# Antibody Fv substitutions at the surface of a cupin domain

The starting design is an antibody Fv that sits across loops and neighboring strands of a cupin type-2 domain-containing protein from a Bacillota bacterium. All structures and binding effects described here are computed, not measured.

Target sequence: MSVKHINEMKEVVYNSNGAQAVHKKSMIGPWNGWEDYVMRFFEIEPGGYTPKHQHPWPQYMFVMEGDGLIDWGEQEEKLQFGHSIVVPDNALHQIKNVGDRPLRFICVVPPRGDL

Starting design: VH: QVQLQQSGADLVRPGASVKLSCTASGFTFTEYAMHWVKQRPEQGLEWIGRILPGNGDTKYAPKFQDKATLTADTSSNTAYLQLSSLTSEDTAVYYCGRTGSYASWGQGTTLTVSS VL: DIVMTQSQKLMSTSVGDRVSITCKASQIVSMVVAWYQQKPGQSPKPLIYLASSRHTGVPDRFTGSGSGTDFTLTINNVQSDDLADYFCLQSYEAPYTFGAGTKLELK

A model of the two together, with the target as the first chain:
């Protein structure tokens, strides 16, 4: 059993290949006993965005704070505190921060999706 | 409780520089983008740019790229707008503020550039 | 630059009326549009963000709608206190741009 603060975790920063100002910390996964999933904490700075892409694994998300959009290709939806998102296998998606503070969310994927 | 206190009115001569200030209270200064806006009666509101005080990142409207410099001092929770090579076209009211769901604006600073 | 066009510069109304102020973007801005109210000598007061979300303390007779390029601020049951300038702002893509404003005055 353990309690760890996100400040103790390794940060990966994405600033290229279609991403801008995206920070990720992988918090819980196979290395600490959750064999089938990885729980990640994401922080996207104002004006930042993830790649617009699709992949053969799902994402399960919960928005903690900030103002964002998820772009499904043909439509966009607001992301604010309390929104949960299911991104199915191979669904085109991009997350954008359209607010003045960091967009913060939890994202759960299978281990093969924690890249 | 959110407050943005701007520096007082200023009268300056053409060719000079001026540094306008905006002191924040009631929110975490480093967590929000700070925007600057110019207002003239016949030209309306123009976005100058914004700074991310937490890391110093800036973005400027192209027309202000060579006119304005945005800085922030996190020890005093103060954002600054420096305007250089002043002309009569710089005579305006200048606002600092946050946009979006967290929108809040300072009281404005009147700048008069007179020969 | 994205141009935000408020086609009506001045609108005359009466207390109790319903008024709709429009704003058209020159390109798609999704729903990332805000509305501000400004009275003489005052800073802009936020009303609406993300096209339709009302700021805290703003009366529910103010409603926002639209997505893409066409946006509307509707004021139901206009009060004398609502006589002001109204501006739209897009913050979808830098540089952020304001509409030129619509002045609401009493007949």
């Amino acid at each position: 059993m353990s309690v760890k603060h996100i400040n103790e975790m390794k940060e990966v920063v994405y600033n290229s290949n279609g991403a801008q100002a995206v920070h990720k910390k992988s918090m819980i996964g196979p290395w600490n006993g959750w064999e089938d999933y990885v729980m990640r904490f994401f922080e996207i700075e104002p004006g930042g965005y993830t790649p617009k892409h699709q992949h053969p694994w799902p994402q399960y998300m919960f928005v903690m704070e900030g103002d964002g959009l998820i772009d499904w290709g043909e439509q966009e939806e607001k992301l604010q505190f309390g929104h949960s998102i299911v991104v199915p296998d191979n669904a085109l998606h991009q997350i954008k921060n359209v607010g003045d503070r960091p967009l913060r969310f939890i994202c759960v994927v299978p281990p093969r999706g924690d890249l | 409780q959110v407050q943005l206190q701007q520096s007082g009115a200023d009268l300056v001569r053409p060719g000079a520089s001026v540094k306008l200030s905006c002191t924040a209270s009631g929110f975490t200064f480093t967590e929000y983008a700070m925007h600057w806006v110019k207002q003239r009666p016949e030209q309306g509101l123009e976005w100058i740019g914004r700074i991310l005080p937490g890391n110093g990142d800036t973005k400027y409207a192209p027309k202000f790229q060579d006119k304005a410099t945005l800085t922030a001092d996190t020890s005093s929770n103060t954002a600054y707008l420096q305007l250089s090579s002043l002309t009569s076209e710089d005579t305006a009211v200048y606002y600092c503020g946050r946009t979006g769901s967290y929108a809040s604006w300072g009281q404005g600073t009147t700048l008069t550039v007179s020969s | 630059d994205i141009v935000m066009t408020q086609s009506q510069k001045l609108m005359s109304t009466s207390v109790g009326d319903r008024v709709s102020i429009t704003c058209k973007a020159s390109q798609i801005v999704s729903m990332v549009v805000a509305w501000y109210q400004q009275k003489p000598g005052q800073s802009p007061k936020p009303l609406i963000y993300l096209a339709s979300s009302r700021h805290t303390g703003v009366p529910d007779r103010f409603t926002g709608s639209g997505s893409g390029t066409d946006f509307t601020l509707t004021i139901n049951n206009v009060q004398s206190d609502d006589l002001a300038d109204y501006f739209c702002l897009q913050s979808y893509e830098a540089p952020y741009t304001f509409g030129a404003g619509t002045k609401l005055e009493l007949k």

HC and LC mark the binder's heavy and light chains. Numbering runs sequentially along each chain and follows no antibody scheme.

The HC gathers around target D100 and R101. HC A33, H35 and T99 hydrogen-bond to the aspartate, while HC E31, Y32 and Y102 engage the arginine. The LC meets target K78 through LC M31, L50, S52 and S53, and also reaches target L69, E76, K96 and V98. Each candidate is compared with its parent, the best design so far.

## 1. HC A33→W and Y102→W

The calculation strongly disfavors HC A33→W with HC Y102→W. In the parent, HC A33 lies against target D100 and bonds to it backbone to backbone, while HC Y102 rests on target R101. Tryptophan may be too bulky for such close approaches, but the candidate has no reliable pose in which to check this.

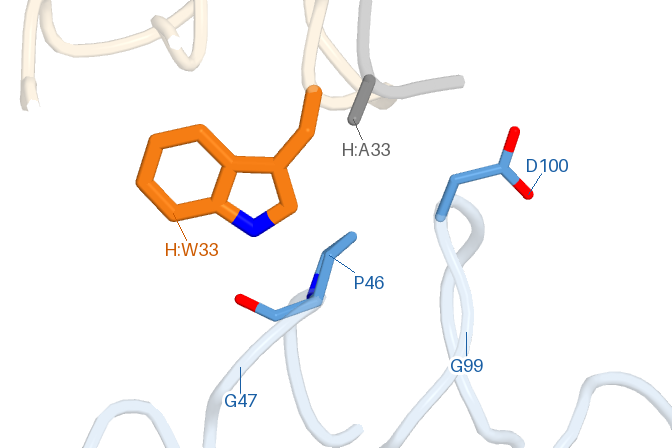
HC A33→W is shown near target P46, G99 and D100, with the old side chain gray, the new one orange and target residues blue. In every panel, a dashed line is a polar contact in that particular model; the text counts only contacts that most of the models share.

## 2. HC Y32→E and LC L50→D

With HC Y32→E and LC L50→D, the modelled interaction gets much weaker. The original tyrosine packs against target R101 and hydrogen-bonds to it; the leucine packs against target K78, with a backbone hydrogen bond. Acids might seem suited to these basic partners, yet no dependable complex emerges. They may offer too little surface to the long arginine and lysine side chains.

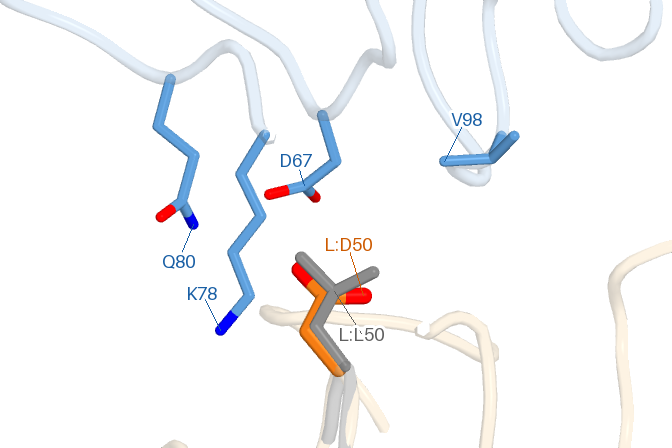
LC L50→D is laid onto the parent's pose beside target D67, K78, Q80 and V98.

## 3. HC E31→M and LC L50→I

Combining HC E31→M with LC L50→I underperforms badly in silico. Despite lying near the like-charged target E65, HC E31 forms salt bridges with target R101 and R104, which methionine cannot do. Isoleucine branches closer to the backbone than leucine and could fit differently against target K78. The candidate's placement is uncertain, and the two effects cannot be separated.

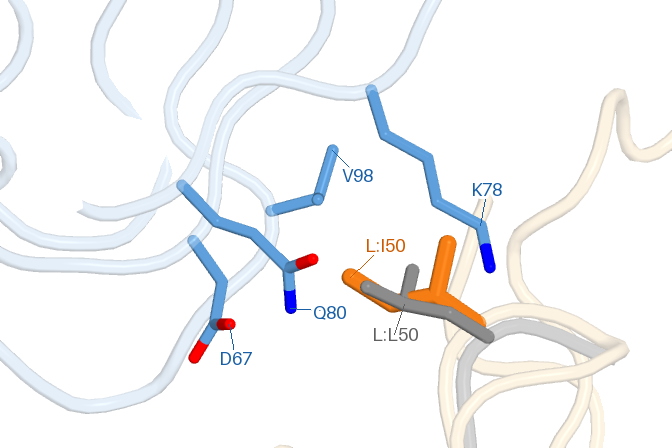
LC L50→I appears with target D67, K78, Q80 and V98.

## 4. HC T99→S and S101→G, LC S30→Y and S52→N

HC T99→S, HC S101→G, LC S30→Y and LC S52→N are heavily disfavored by the calculation as a set. The parent residues hydrogen-bond to target D100, D67, E76 and K78, respectively, so polar contacts are at stake across the whole interface. Without a trustworthy pose, no single substitution can be blamed.

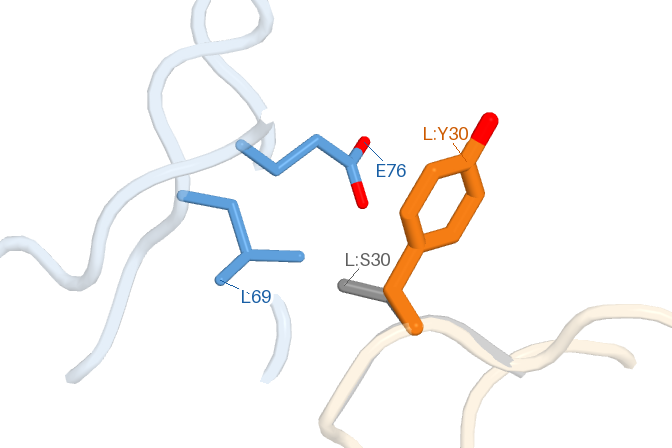
LC S30→Y is overlaid on the parent's pose near target L69 and E76.

## 5. HC Y102→E and LC Y96→L

The modelled interaction weakens sharply with HC Y102→E and LC Y96→L. Glutamate replaces a ring that rests on target R101, while LC Y96 has no persistent target contact and may instead support the binder's own loops. Losing either aromatic could matter, but the binding geometry is unresolved.

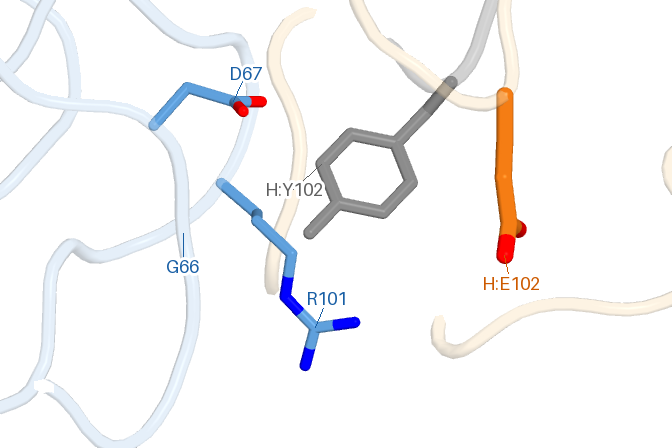
HC Y102→E is placed on the parent's pose with target G66, D67 and R101.

## 6. HC T99→A and LC L50→I

HC T99→A paired with LC L50→I greatly underperforms the parent in silico. The threonine holds target D100 through backbone and side-chain hydrogen bonds, and the leucine lies along target K78. Both candidates carrying LC I50 lack a settled pose, which casts suspicion on isoleucine without isolating it.

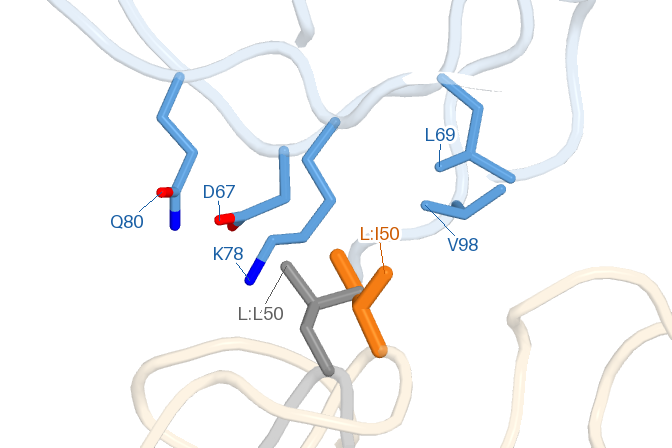
LC L50→I is drawn among target D67, L69, K78, Q80 and V98.

## 7. HC L52→E and LC Y92→F

HC L52→E and LC Y92→F make the modelled interaction far weaker. The first puts a charge where leucine meets the nonpolar ring of target P46. The second removes the hydroxyl from a tyrosine that hydrogen-bonds to target K96. Either cost is plausible, although the new contacts cannot be assigned.

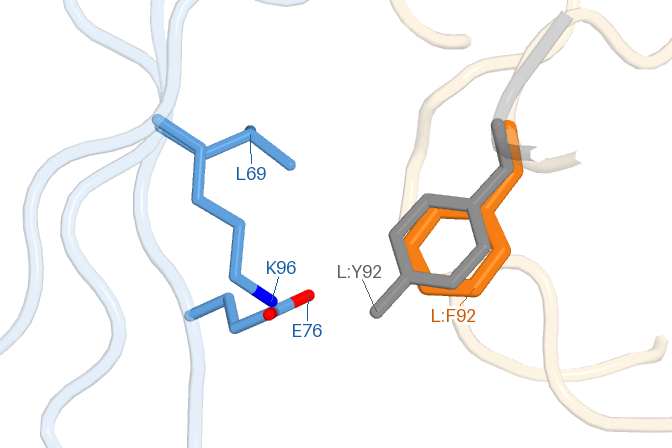
LC Y92→F is shown with target L69, E76 and K96.

## 8. LC S52→I and Y92→F

LC S52→I with LC Y92→F is disfavored by a wide computed margin. The parent residues hydrogen-bond to target K78 and K96, respectively, and neither new side chain can do so. No reliable pose results. A second loss involving LC F92 suggests that the tyrosine hydroxyl matters, though another substitution accompanies it each time.

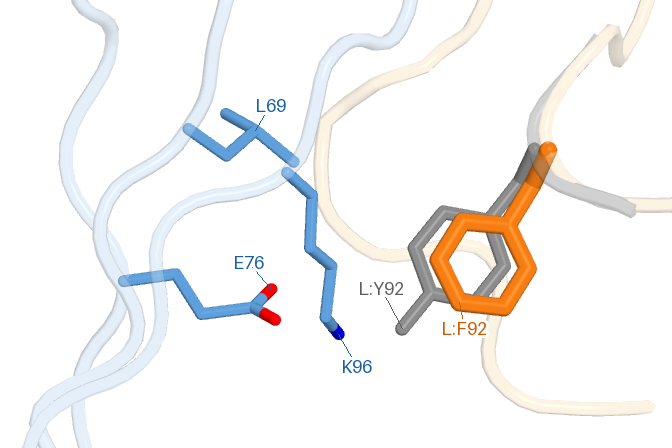
Target L69, E76 and K96 are drawn around LC Y92→F.

## 9. HC R98→G, LC L50→F, S52→F and S53→R

The candidate carrying HC R98→G, LC L50→F, LC S52→F and LC S53→R underperforms severely in silico. HC R98 only grazes target D100, but the original LC residues all hydrogen-bond to target K78. Aromatic rings could crowd that lysine and arginine could repel it, inferences that the poorly defined complex cannot confirm.

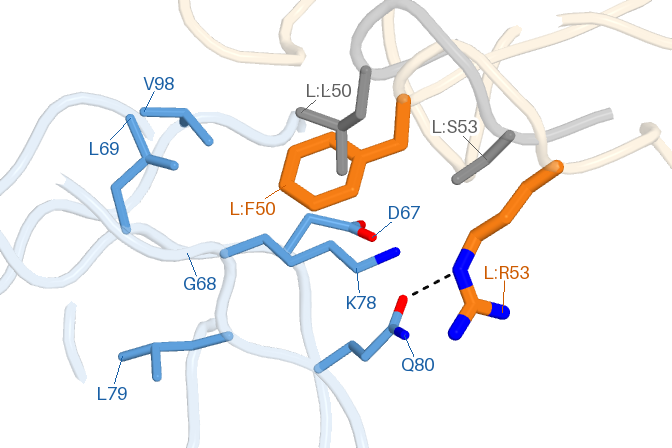
LC L50→F and S53→R appear with target residues including D67, K78, Q80 and V98.

## 10. LC S30→N and S52→Y

LC S30→N and LC S52→Y together give a much weaker modelled interaction. The parent's serines hydrogen-bond to target E76 and K78, respectively. Both replacements can still form hydrogen bonds, so size or geometry may be the difficulty, but the Fv cannot be positioned with confidence.

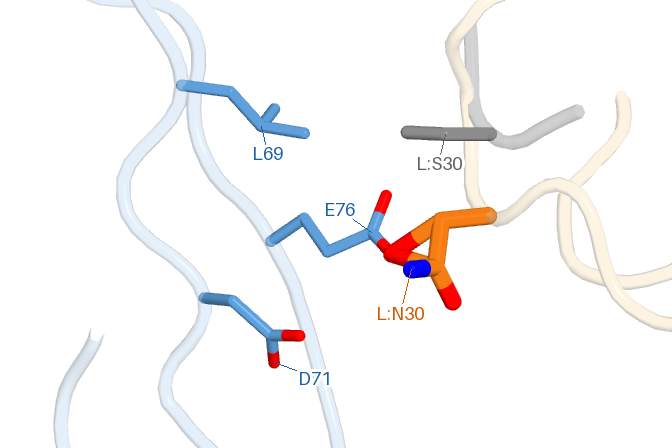
LC S30→N is shown beside target L69, D71 and E76.

## 11. HC E31→S and Y102→E

HC E31→S with HC Y102→E is strongly disfavored by the calculation. Serine gives up the salt bridges to target R101 and R104 and merely brushes the target loop. HC E102 keeps the packing on target R101 and adds a salt bridge to it.

Elsewhere, target R101 loses its hydrogen bond with HC Y32 and gains one with HC S101. LC L50 gains packing on target Q80, and LC Y92 bonds to target E76. These additions apparently cannot replace the original arrangement around the target arginines.

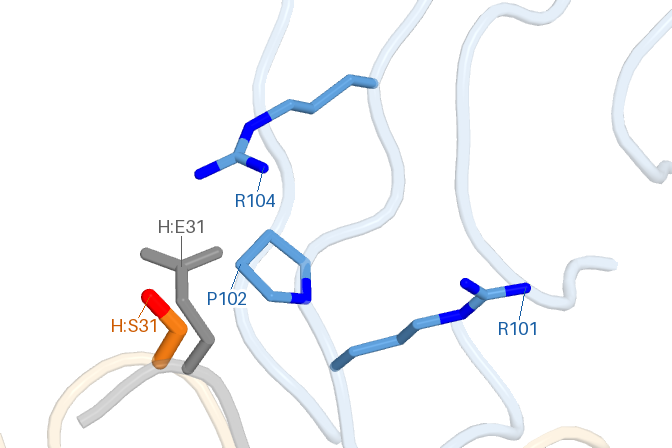
HC E31→S is drawn with target R101, P102 and R104.

## 12. HC Y102→E, LC L50→Q, S52→E and Y92→R

The modelled interaction gets weaker with HC Y102→E, LC L50→Q, LC S52→E and LC Y92→R. The Fv shifts, and neither new glutamate finds a steady partner. LC Q50 now rests on target W72, while LC R92 meets target L92 and makes a backbone hydrogen bond with the like-charged target K52. The HC E31 salt bridges and the HC Y32 bond to target R101 disappear, probably outweighing the new contacts. The starting design remains the parent.

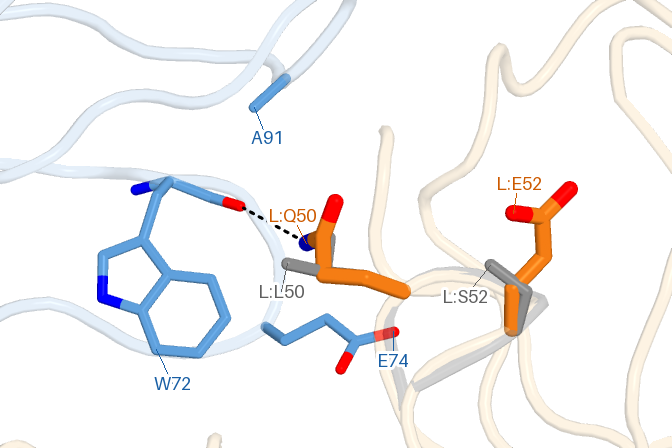
LC L50→Q and S52→E are shown near target W72, E74 and A91, with the parent laid onto the candidate's pose.

## 13. HC D57→N and T99→L

HC D57→N with HC T99→L outperforms the parent in silico, and both are carried forward. Leucine keeps the backbone hydrogen bond to target D100 and gives up the side-chain one, which is evidently dispensable here. HC N57 lightly touches target E45, where the aspartate had no steady contact; removing a negative charge near that glutamate may help.

LC Y92 also gains a hydrogen bond to target E76, while LC S53 loses its bond to target K78. These contacts do not establish which substitution is responsible.

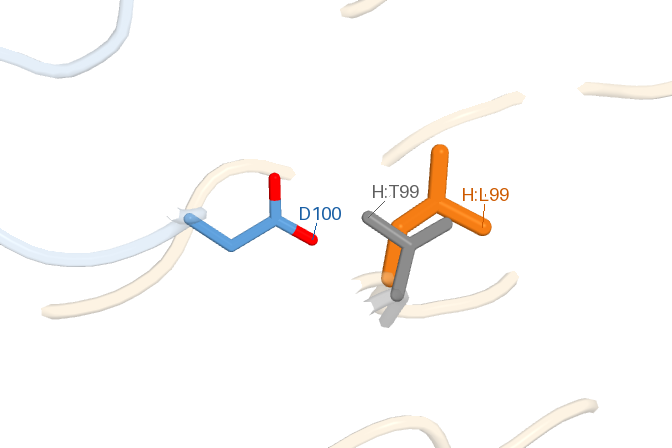
HC T99→L is shown beside target D100.

## 14. LC M31→E and S53→D

The calculation favors LC M31→E with LC S53→D, and this candidate becomes the parent. LC S53 makes only glancing contact with target K78, whereas aspartate forms a salt bridge to it and a hydrogen bond to target Q80. LC E31 retains methionine's packing on target K78 but loses that on target L69. Charge pairing with the lysine is the likeliest explanation, though neither substitution is tested alone.

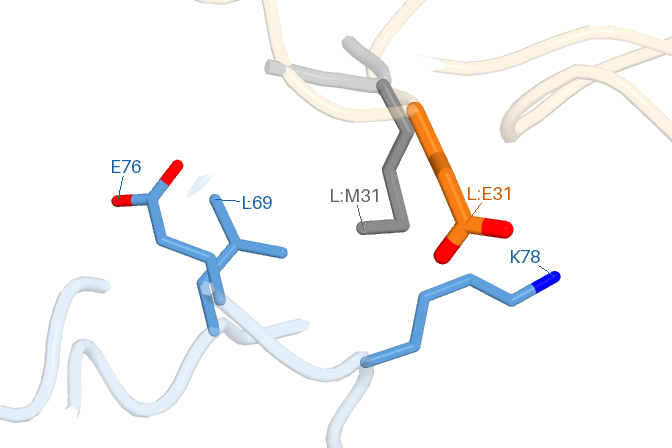
LC M31→E appears with target L69, E76 and K78.

## 15. HC Y32→N and R98→F, LC S30→E and S91→D

HC Y32→N, HC R98→F, LC S30→E and LC S91→D weaken the modelled interaction drastically. Asparagine removes a ring that lies on target R101, and glutamate introduces a like charge where LC S30 touches and hydrogen-bonds to target E76. HC R98 and LC S91 only skim target D100 and V98. Lost packing and repulsion are plausible causes, but no firm pose is obtained.

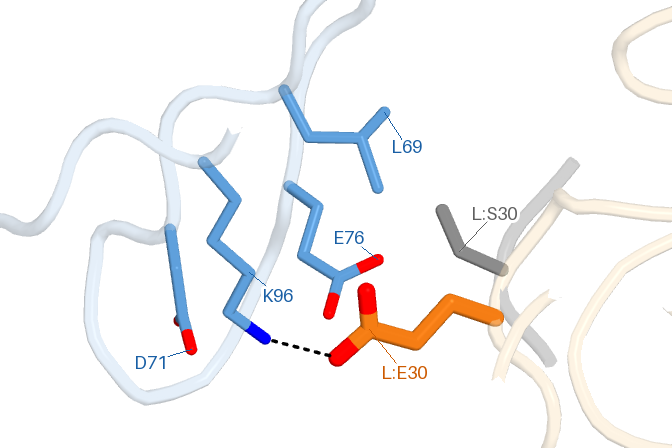
LC S30→E is drawn with target L69, D71, E76 and K96.

## 16. LC S30→Y and V32→L

In silico, LC S30→Y with LC V32→L underperforms by a large margin. The serine sits against target E76 and bonds to it, while the valine fits against target L69 and V98. Both replacements are larger and may overfill this patch, although the candidate's own contacts are uncertain.

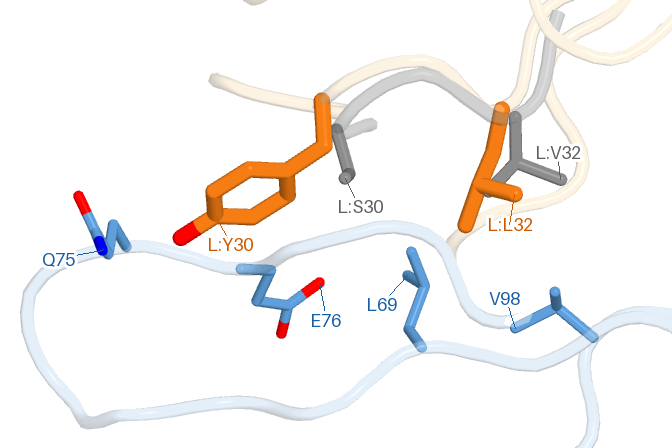
LC V32→L and S30→Y are shown with target L69, Q75, E76 and V98.

## 17. HC G54→K and G100→H, LC S52→N and Y96→F

With HC G54→K, HC G100→H, LC S52→N and LC Y96→F, the modelled interaction gets stronger, and all four are kept. Where glycine had no lasting contact, HC H100 packs against target G99 and D100 and bonds to the aspartate through backbone and side chain. HC H35 loses its packing there but keeps its hydrogen bond. LC N52 hydrogen-bonds to target K78, which the parent's serine scarcely reaches.

HC K54 and LC F96, like their predecessors, make no steady target contact. Histidine and asparagine are therefore the more likely contributors, but neither is isolated, and LC S52→N also occurs in the disfavored candidate 4.

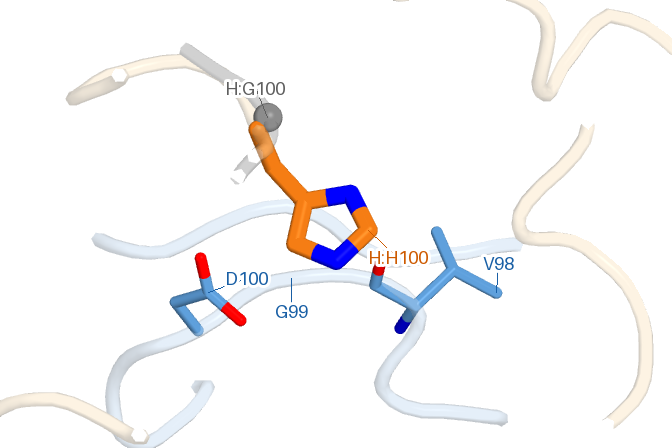
HC G100→H is shown with target V98, G99 and D100.

## The final design

Candidate 17 is the best overall and far outperforms the starting design in silico. It carries HC G54→K, D57→N, T99→L and G100→H, together with LC M31→E, S52→N, S53→D and Y96→F. Its interface is predicted with confidence.

Final design: VH: QVQLQQSGADLVRPGASVKLSCTASGFTFTEYAMHWVKQRPEQGLEWIGRILPKNGNTKYAPKFQDKATLTADTSSNTAYLQLSSLTSEDTAVYYCGRLHSYASWGQGTTLTVSS VL: DIVMTQSQKLMSTSVGDRVSITCKASQIVSEVVAWYQQKPGQSPKPLIYLANDRHTGVPDRFTGSGSGTDFTLTINNVQSDDLADYFCLQSYEAPFTFGAGTKLELK

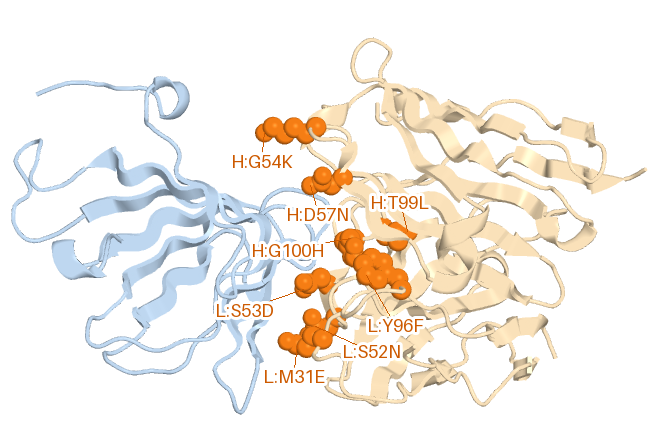
The whole final complex shows the target in pale blue and the binder in pale orange, with side chains that differ from the start as orange spheres.

## What the target wants from a binder

Because every candidate combines substitutions, preferences at single positions are inferences. Around target D100, the predictions favor backbone hydrogen bonds from a small HC A33 and from HC L99, together with histidines at HC 35 and 100. They favor an acid at HC 31 bridging target R101 and R104, and tyrosines at HC 32 and 102 against target R101. Nearby, nonpolar HC L52 covers target P46, and neutral HC N55 bonds to target E45.

Around target K78, the preferred combination is leucine at LC 50, a compact polar residue at LC 52, and acids at LC 31 and 53. Small LC S30 and V32 suit the patch formed by target L69, E76 and V98, while LC Y92 supplies hydrogen bonds to target E76 and K96.

The predictions disfavor combinations that remove the HC 31 acid, trade the packing tyrosines for smaller polar residues, replace LC L50 or strip the LC Y92 hydroxyl. They likewise argue against added bulk at HC 33, LC 30 or LC 32, and against large nonpolar or aromatic side chains at LC 52.